Biochemist: An isoleucine, cradled by nanobody side chains, sits in a loop near the start of our target, a CRISPR-associated protein from a Parabacteroides bacterium.

The target sequence is: MKEFNKSPMIEKLLINLSNHPSPLWSKEQKSSASRYGEIIDIPFPPIDAGGDETYISQLADEYESRILEQAEQKDITVHLMGEQTFCFALLSRLLNKDIPCIASTTERICKDLGEGRREMVFQFKRFREYKF

The starting nanobody is: QVQLVESGGGLAQAGGSLRLSCAASGRTISTWVVAWFRQPPGKEREFVAAGGRSKRATYYADSVKGRFTISRDNAKNTVYLQMNSLKPEDTAVYYCAADEGGYSVNVDELQYWGQGTQVTVSS

The two are predicted to dock like this:
């Protein structure tokens, strides 16, 4: 019998903190995301344009806490895209705690619709890691 | 195809330390679940430690908690097991295993396994 003492099941999560909820992701993006685990959406907060650095810092603290609560004892990756100053503050916190963070890239594709018409679409290309 | 090759085993005295390495080739395993198992003489293979990409997803058998540390160096595509405060009961063949995974990974059913490295701890 090759039975081990109670080996763990490792649950993998992808936390999507962006303005693009995962049900709206393309088939390609959803397929590419599966290696990061089950997708959990945290809605991206509206960022008050009048808020100062203290406001941003407090919001980043709040969302760090939300992320840690969702991901207790799990293998998490955070997909983070949105307003630059909030994302930078939150990213700094997450990477300092060795929580991997990724963003989506898109490719601009020009489709010829015929009769002199063209459509510009943005298609998901890949996930890319935030690294120092 | 992925190949895992363990090294760093050998003879140690009780209370001593060893660091095992598991070098992966063929594919990058930086996002993979990785684990260490051991098979003591005359006993079944048993779980030692496992980890995901995030350091928060790190698990240890009760018998090694506080003494052993799993880690990785993604630039070298290598997984480590730091073994401190060694005991004679730690004598075993140590195996590295890994799996790319999906939503959840059963550590008992990892896809790729190394051939093992012998660790012998004497008093």
């Amino acid at each position: 019998m090759k039975e081990f003492n109670k080996s763990p099941m490792i649950e993998k999560l992808l936390i999507n903190l962006s303005n693009h909820p995962s049900p709206l992701w393309s088939k390609e993006q959803k397929s590419s995301a599966s290696r990061y685990g089950e997708i959990i959406d945290i809605p991206f907060p509206p960022i008050d344009a009048g808020g100062d650095e203290t406001y941003i810092s407090q919001l980043a603290d709040e969302y760090e806490s939300r992320i840690l609560e969702q991901a207790e004892q799990k293998d998490i990756t955070v997909h983070l895209m949105g307003e630059q100053t909030f994302c930078f503050a939150l990213l700094s916190r997450l990477l300092n705690k060795d929580i991997p963070c990724i963003a989506s890239t898109t490719e601009r594709i020009c489709k010829d619709l015929g009769e002199g018409r063209r459509e510009m679409v943005f298609q998901f290309k890949r996930f890319r890691e935030y690294k120092f | 195809q992925v190949q895992l090759v363990e090294s760093g085993g050998g003879l140690a005295q009780a209370g001593g330390s060893l660091r095992l390495s598991c070098a992966a080739s063929g594919r990058t395993i930086s996002t993979w679940v990785v684990a260490w198992f051991r098979q003591p003489p005359g006993k079944e293979r048993e779980f030692v430690a496992a980890g995901g990409r995030s350091k928060r997803a790190t698990y240890y058998a009760d018998s090694v908690k506080g003494r052993f540390t799993i880690s990785r160096d993604n630039a070298k595509n290598t997984v480590y097991l730091q073994m401190n405060s060694l005991k004679p009961e730690d004598t075993a063949v140590y195996y590295c295993a890994a799996d790319e995974g999906g939503y959840s990974v059963n550590v008992d059913e990892l896809q790729y396994w190394g051939q093992g490295t012998q660790v012998t701890v004497s008093s």

Structural biologist: That is target I10, numbering sequentially along each chain. Every structure and binding outcome here is computed, with no experiment behind it. The binder's CDR3 pairs backbone to backbone with target P8, I10 and K12, while CDR2 lies by target D75 and D98.

Biochemist: Take V33T+A57R+Y103A+S104R. In CDR1, V33 touches target I10; in CDR2, A57 meets target D75. In CDR3, Y103 rests against target S34, G37 and E38, and S104 grazes target M9 to E11.

Structural biologist: It ranks worse than the start. R104 gains a salt bridge to target E11 and R57 bonds to the target backbone, but T33 and A103 make less contact, and Y59 loses its hydrogen bond to target Q73. Those losses may outweigh the gains.

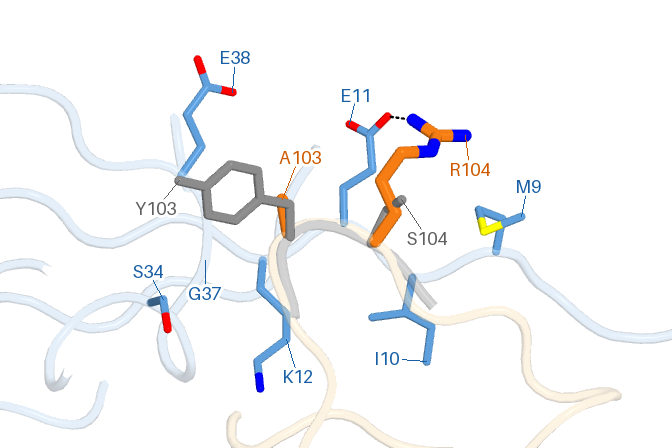
Y103A+S104R near target E11, K12 and E38, with old side chains gray, new ones orange and target residues blue. In every panel, a dashed line is a polar contact in that particular model; the description keeps to bonds found in a majority of the models.

Biochemist: And Y59N alone? This CDR2 tyrosine lies against target P8 and I10 and bonds to the Q73 backbone.

Structural biologist: Predicted binding is weaker. N59 keeps only target P8, probably being too short to cover I10 or reach Q73.

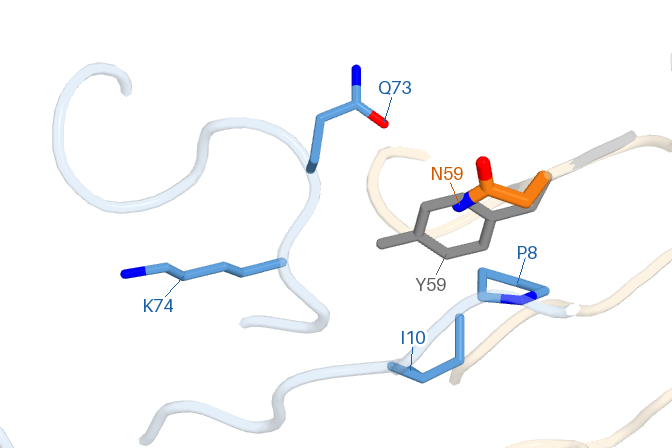
Y59N with target P8, I10 and Q73.

Biochemist: What about S30D+S104M? S30, in CDR1, has no lasting partner, and S104 only brushes the target.

Structural biologist: This comes out ahead in the prediction and becomes the best design so far. D30 forms a salt bridge with target R35, and M104 lies along target M9 and E11. Either the charge pair or the added buried surface could be responsible.

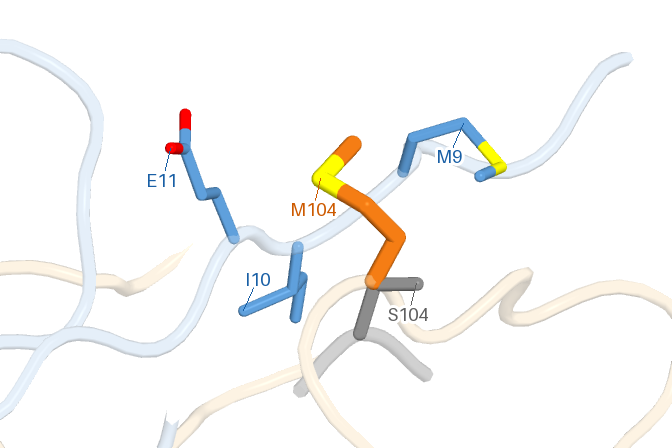
S104M with target M9, I10 and E11.

Biochemist: Suppose D30N then removes the charge facing target R35.

Structural biologist: The design ranks worse. N30 hydrogen-bonds to target E129 instead, and R53 loses a bond to target T77. The acid seems useful in this setting.

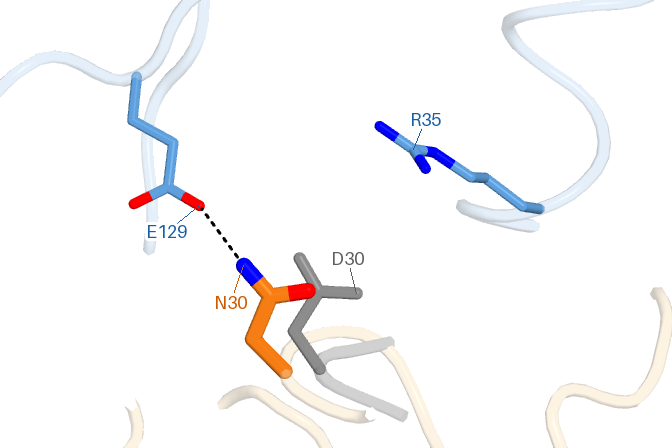
D30N with target R35 and E129.

Biochemist: And D30N+Y103I+M104I+V107I? Besides D30's salt bridge, that involves Y103 against target G37 and E38, M104 against target M9 and E11, and CDR3's V107 against target S7, P8 and I10.

Structural biologist: It falls far behind in the prediction. The mutated positions lose their contacts with target R35, G37, E11 and S7, although the isoleucines at 103 and 107 keep their backbone bonds. The thinner packing may compound the loss of the acid.

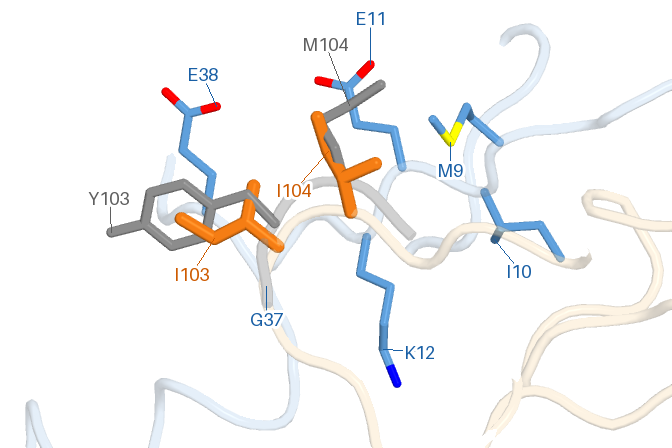
Y103I+M104I with target M9, E11, G37 and E38.

Biochemist: How about T31E+V105M? CDR1's T31 has a backbone bond to target K12 and touches R35 and Y36; CDR3's V105 pairs with the target I10 backbone.

Structural biologist: It is expected to be a much weaker binder, and no reliable placement emerges. Either longer side chain might crowd a close backbone approach.

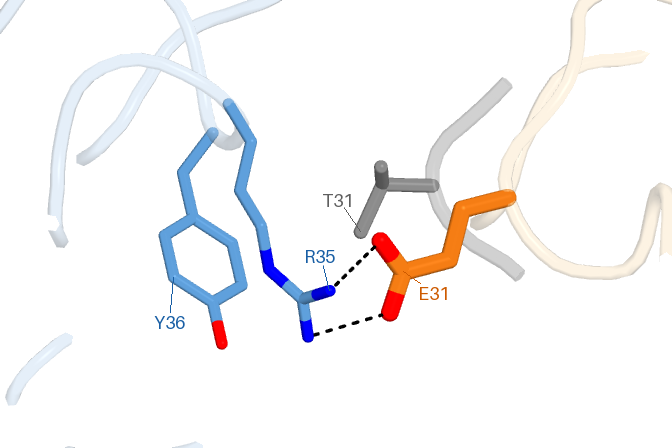
T31E with target R35 and Y36.

Biochemist: Next, D30S+M104R, changing the partner of target R35 and the methionine along target M9 and E11.

Structural biologist: Predicted binding is weaker. S30 has no partner, and R104 forms a salt bridge with target E11 but leaves M9. The new charge pair apparently cannot make up for both losses.

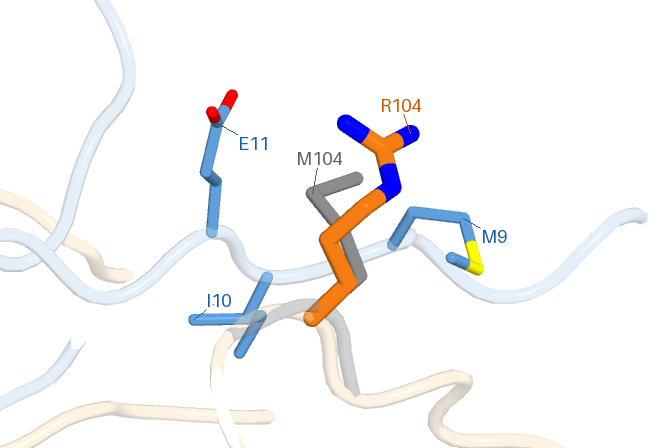
M104R with target M9, I10 and E11.

Biochemist: What does R53Y do? This CDR2 arginine touches target P100, bonds to target T77 and, through its backbone, D75, and forms a salt bridge with target E129.

Structural biologist: It ranks better, giving a new best design so far. Y53 nestles among target Y36, T77, P100 and E129, hydrogen-bonds to E129 and keeps the backbone bond. A ring with a polar tip probably suits this partly nonpolar patch. D30's salt bridge disappears, so that pairing looks dispensable here.

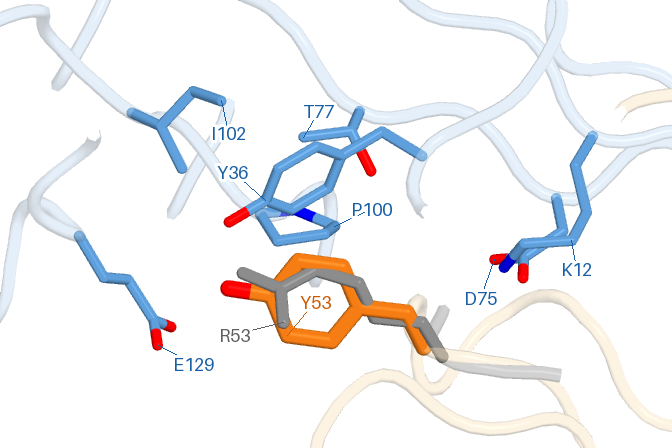
R53Y with target Y36, T77, P100 and E129.

Biochemist: Staying in CDR2, G52N+K55Y? G52 skims target D75, and K55 leans on target D98.

Structural biologist: This ranks far worse, with no dependable bound arrangement. Position 52 may lack room for a side chain, or target D98 may prefer lysine.

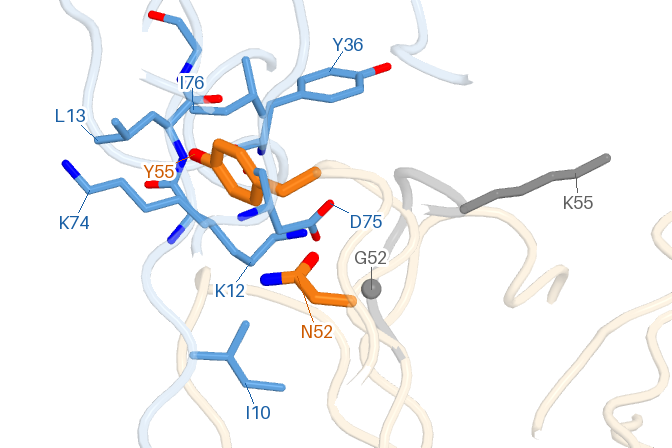
G52N+K55Y laid onto the earlier design's pose, near target I10, K12 and D75.

Biochemist: Now G102A+Y103T+V107A+L110A, all in CDR3. G102 grazes target K12, S34 and G37, Y103 touches target E38, V107 contacts target S7, P8 and I10, and L110 has no regular partner.

Structural biologist: It is expected to be a stronger binder and is now the best design so far. A102 pairs with the target G37 backbone, and T103 retains the backbone bond to target K12. A107 almost lets go, while framework E46 and F47 engage target N5, and D108 meets target K6. The trimmed side chains may let the target's N-terminal stretch settle against the framework, though no single mutation can be credited.

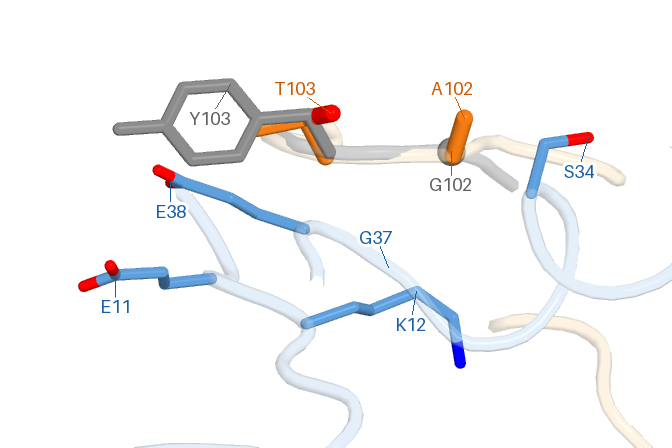
G102A+Y103T with target K12, G37 and E38.

Biochemist: And V105D? This valine meets the target through its backbone pairing with target I10.

Structural biologist: Predicted binding is far weaker. That pairing goes, as do the backbone bonds from A102 and T103 to target G37 and K12. A charge here probably disrupts the register of the loop, so the side chain matters even where the backbone does the bonding.

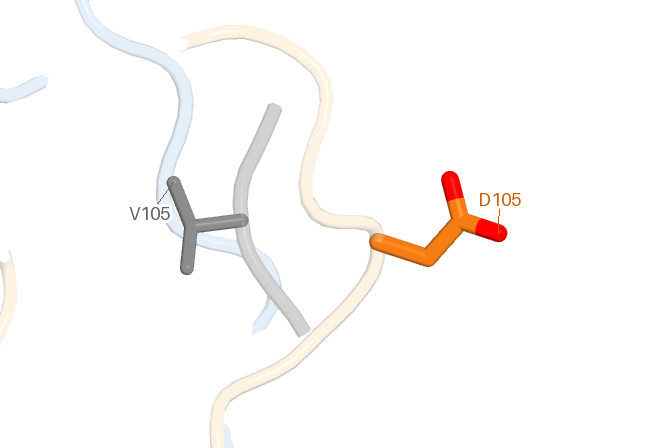
V105D, with the old binder laid onto the new pose and no target residue near enough to draw.

Biochemist: What of S54G? This CDR2 serine bonds to the target D98 backbone, touches target P100 and bonds through its own backbone to target D75.

Structural biologist: It comes out far behind in the prediction. G54 keeps only the D75 bond, and the framework contacts with target N5 vanish too. The small hydroxyl side chain likely anchors CDR2, and glycine may also loosen the loop.

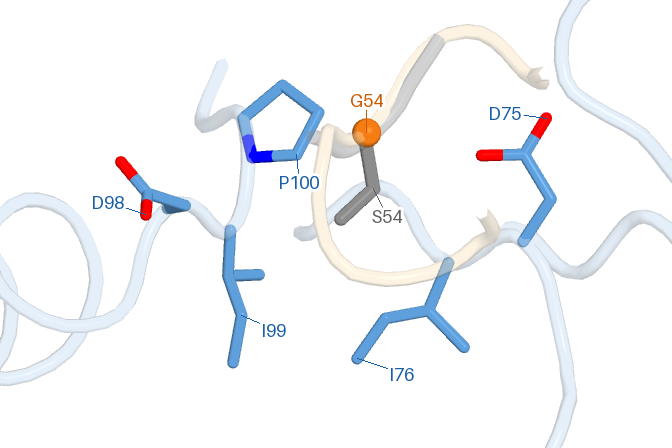
S54G with target D75, D98 and P100.

Biochemist: Consider T31I+S54N+Y59T+G101A. T31 touches target Y36, S54 and Y59 bond to the target D98 and Q73 backbones, and CDR3's G101 skims target K12 and R35.

Structural biologist: The design ranks far worse. I31 adds contact with target R35 and T59 bonds to the target M9 backbone, but A101 has no partner. The bonds to the target D98 and Q73 backbones go, along with Y59's cover of target P8 and I10, which plausibly explains much of the drop.

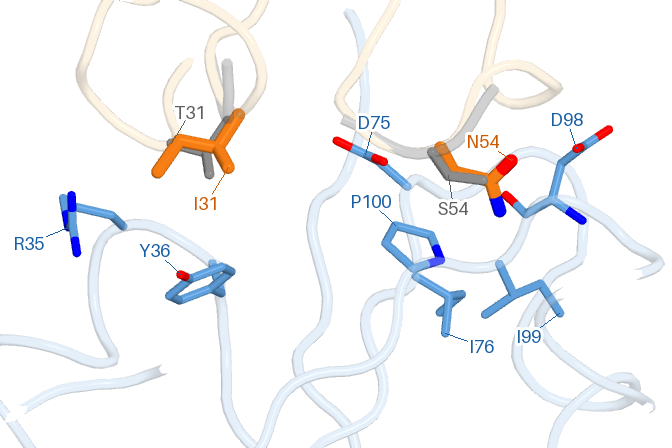
T31I+S54N with target R35, Y36, D75 and P100.

Biochemist: And A57T+Y59S, with A57 against target D75 and Y59 spanning target P8, I10 and Q73?

Structural biologist: It is expected to be a weaker binder. T57 bonds to target D75 and touches I10, but S59 reaches only target P8. Again, a shorter residue seems unable to replace the tyrosine.

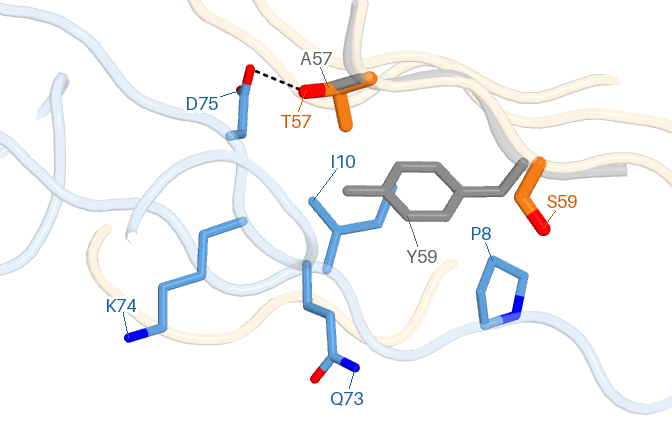
A57T+Y59S with target P8, I10, Q73 and D75.

Biochemist: Then T31N+S54G+A57M+G101D? The old residues sit by target Y36, D98, D75 and K12, respectively.

Structural biologist: Predicted binding is much weaker, and the complex is too uncertain to read contacts from. S54G is costly even alone, so the others are hard to judge.

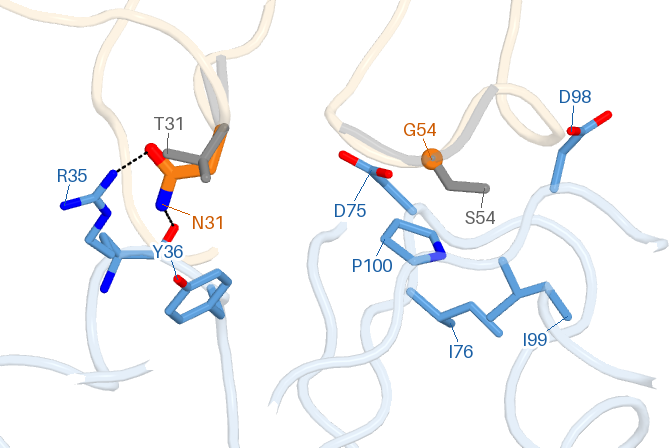
T31N+S54G with target R35, Y36, D75 and D98.

Biochemist: What about V33I+G52N, enlarging the residues beside target I10 and D75?

Structural biologist: It ranks far worse, with no trustworthy placement. Both designs carrying G52N behave this way, suggesting a tight space, though that mutation never appears alone.

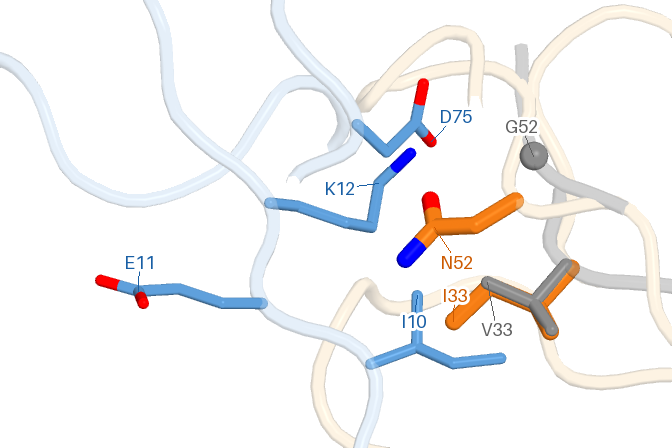
V33I+G52N laid onto the earlier design's pose, near target I10 and D75.

Biochemist: And S54A+T103Y? S54 bonds to the target D98 backbone, and T103 pairs with target K12.

Structural biologist: This comes out behind in the prediction. Y103 keeps its pairing and touches target G37 and E38. A54 still meets target P100 but cannot make the D98 bond, so the missing hydroxyl is a likely contributor.

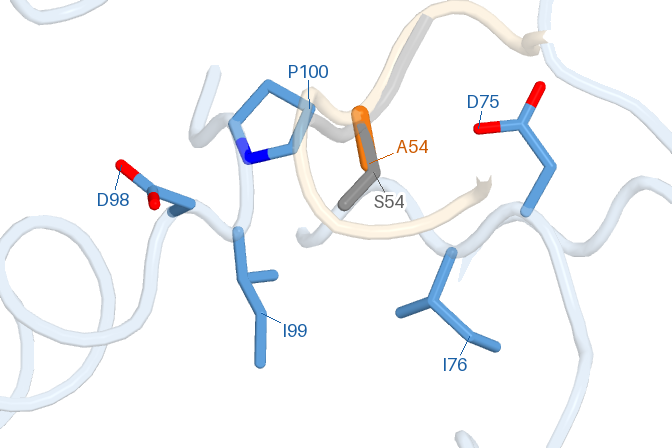
S54A with target D75, D98 and P100.

Biochemist: How does S54W+G101P+N106F+A107G fare? S54 sits by target D98 and P100. In CDR3, G101 grazes target K12, N106 touches target M9, and A107 brushes target S7.

Structural biologist: It is expected to be a far weaker binder, with no credible docking. Tryptophan may overfill the serine's niche, and proline may distort CDR3, but the causes cannot be separated.

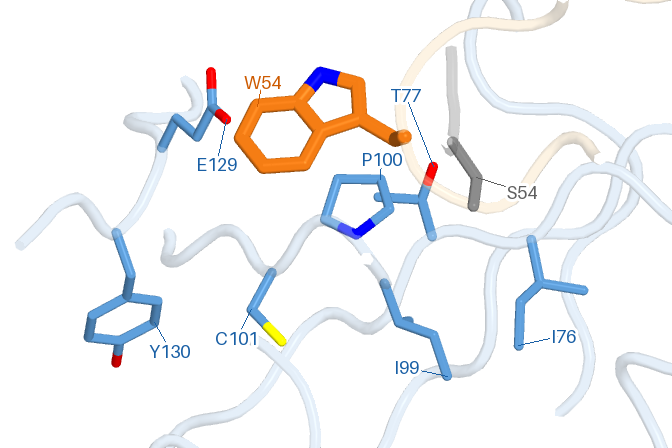
S54W laid onto the earlier design's pose, near target I76, I99 and P100.

Biochemist: Which design is best overall?

Structural biologist: The one carrying S30D+R53Y+G102A+Y103T+S104M+V107A+L110A. It ranks far better than the start, and its predicted interface is confident.

Its sequence is: QVQLVESGGGLAQAGGSLRLSCAASGRTIDTWVVAWFRQPPGKEREFVAAGGYSKRATYYADSVKGRFTISRDNAKNTVYLQMNSLKPEDTAVYYCAADEGATMVNADEAQYWGQGTQVTVSS

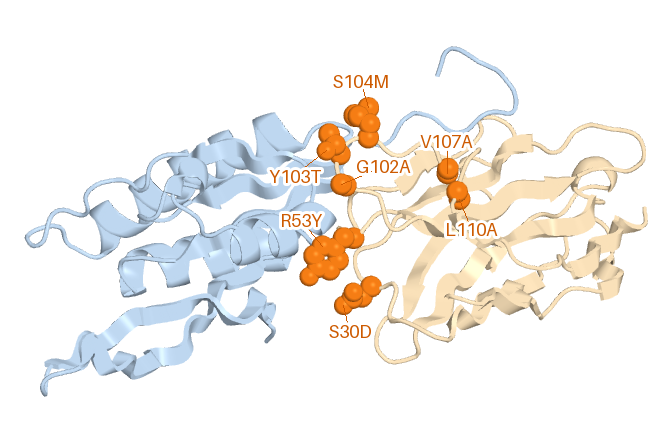
The final complex, with the target pale blue, the binder pale orange and side chains that differ from the start as orange spheres.

Biochemist: So what does this target want from a binder?

Structural biologist: The predictions favor a CDR3 whose backbone pairs with target I10, K12 and G37, with valine at 105. Methionine at 104 and smaller residues at 103, 107 and 110 fit too, though only tested alongside other mutations. In CDR2, they favor tyrosine at 53 by target Y36 and E129, serine at 54 for the target D98 backbone, and tyrosine at 59 over target P8 and I10. They argue against an acid at 105, replacing S54, shortening Y59 and, less certainly, adding a side chain at 52.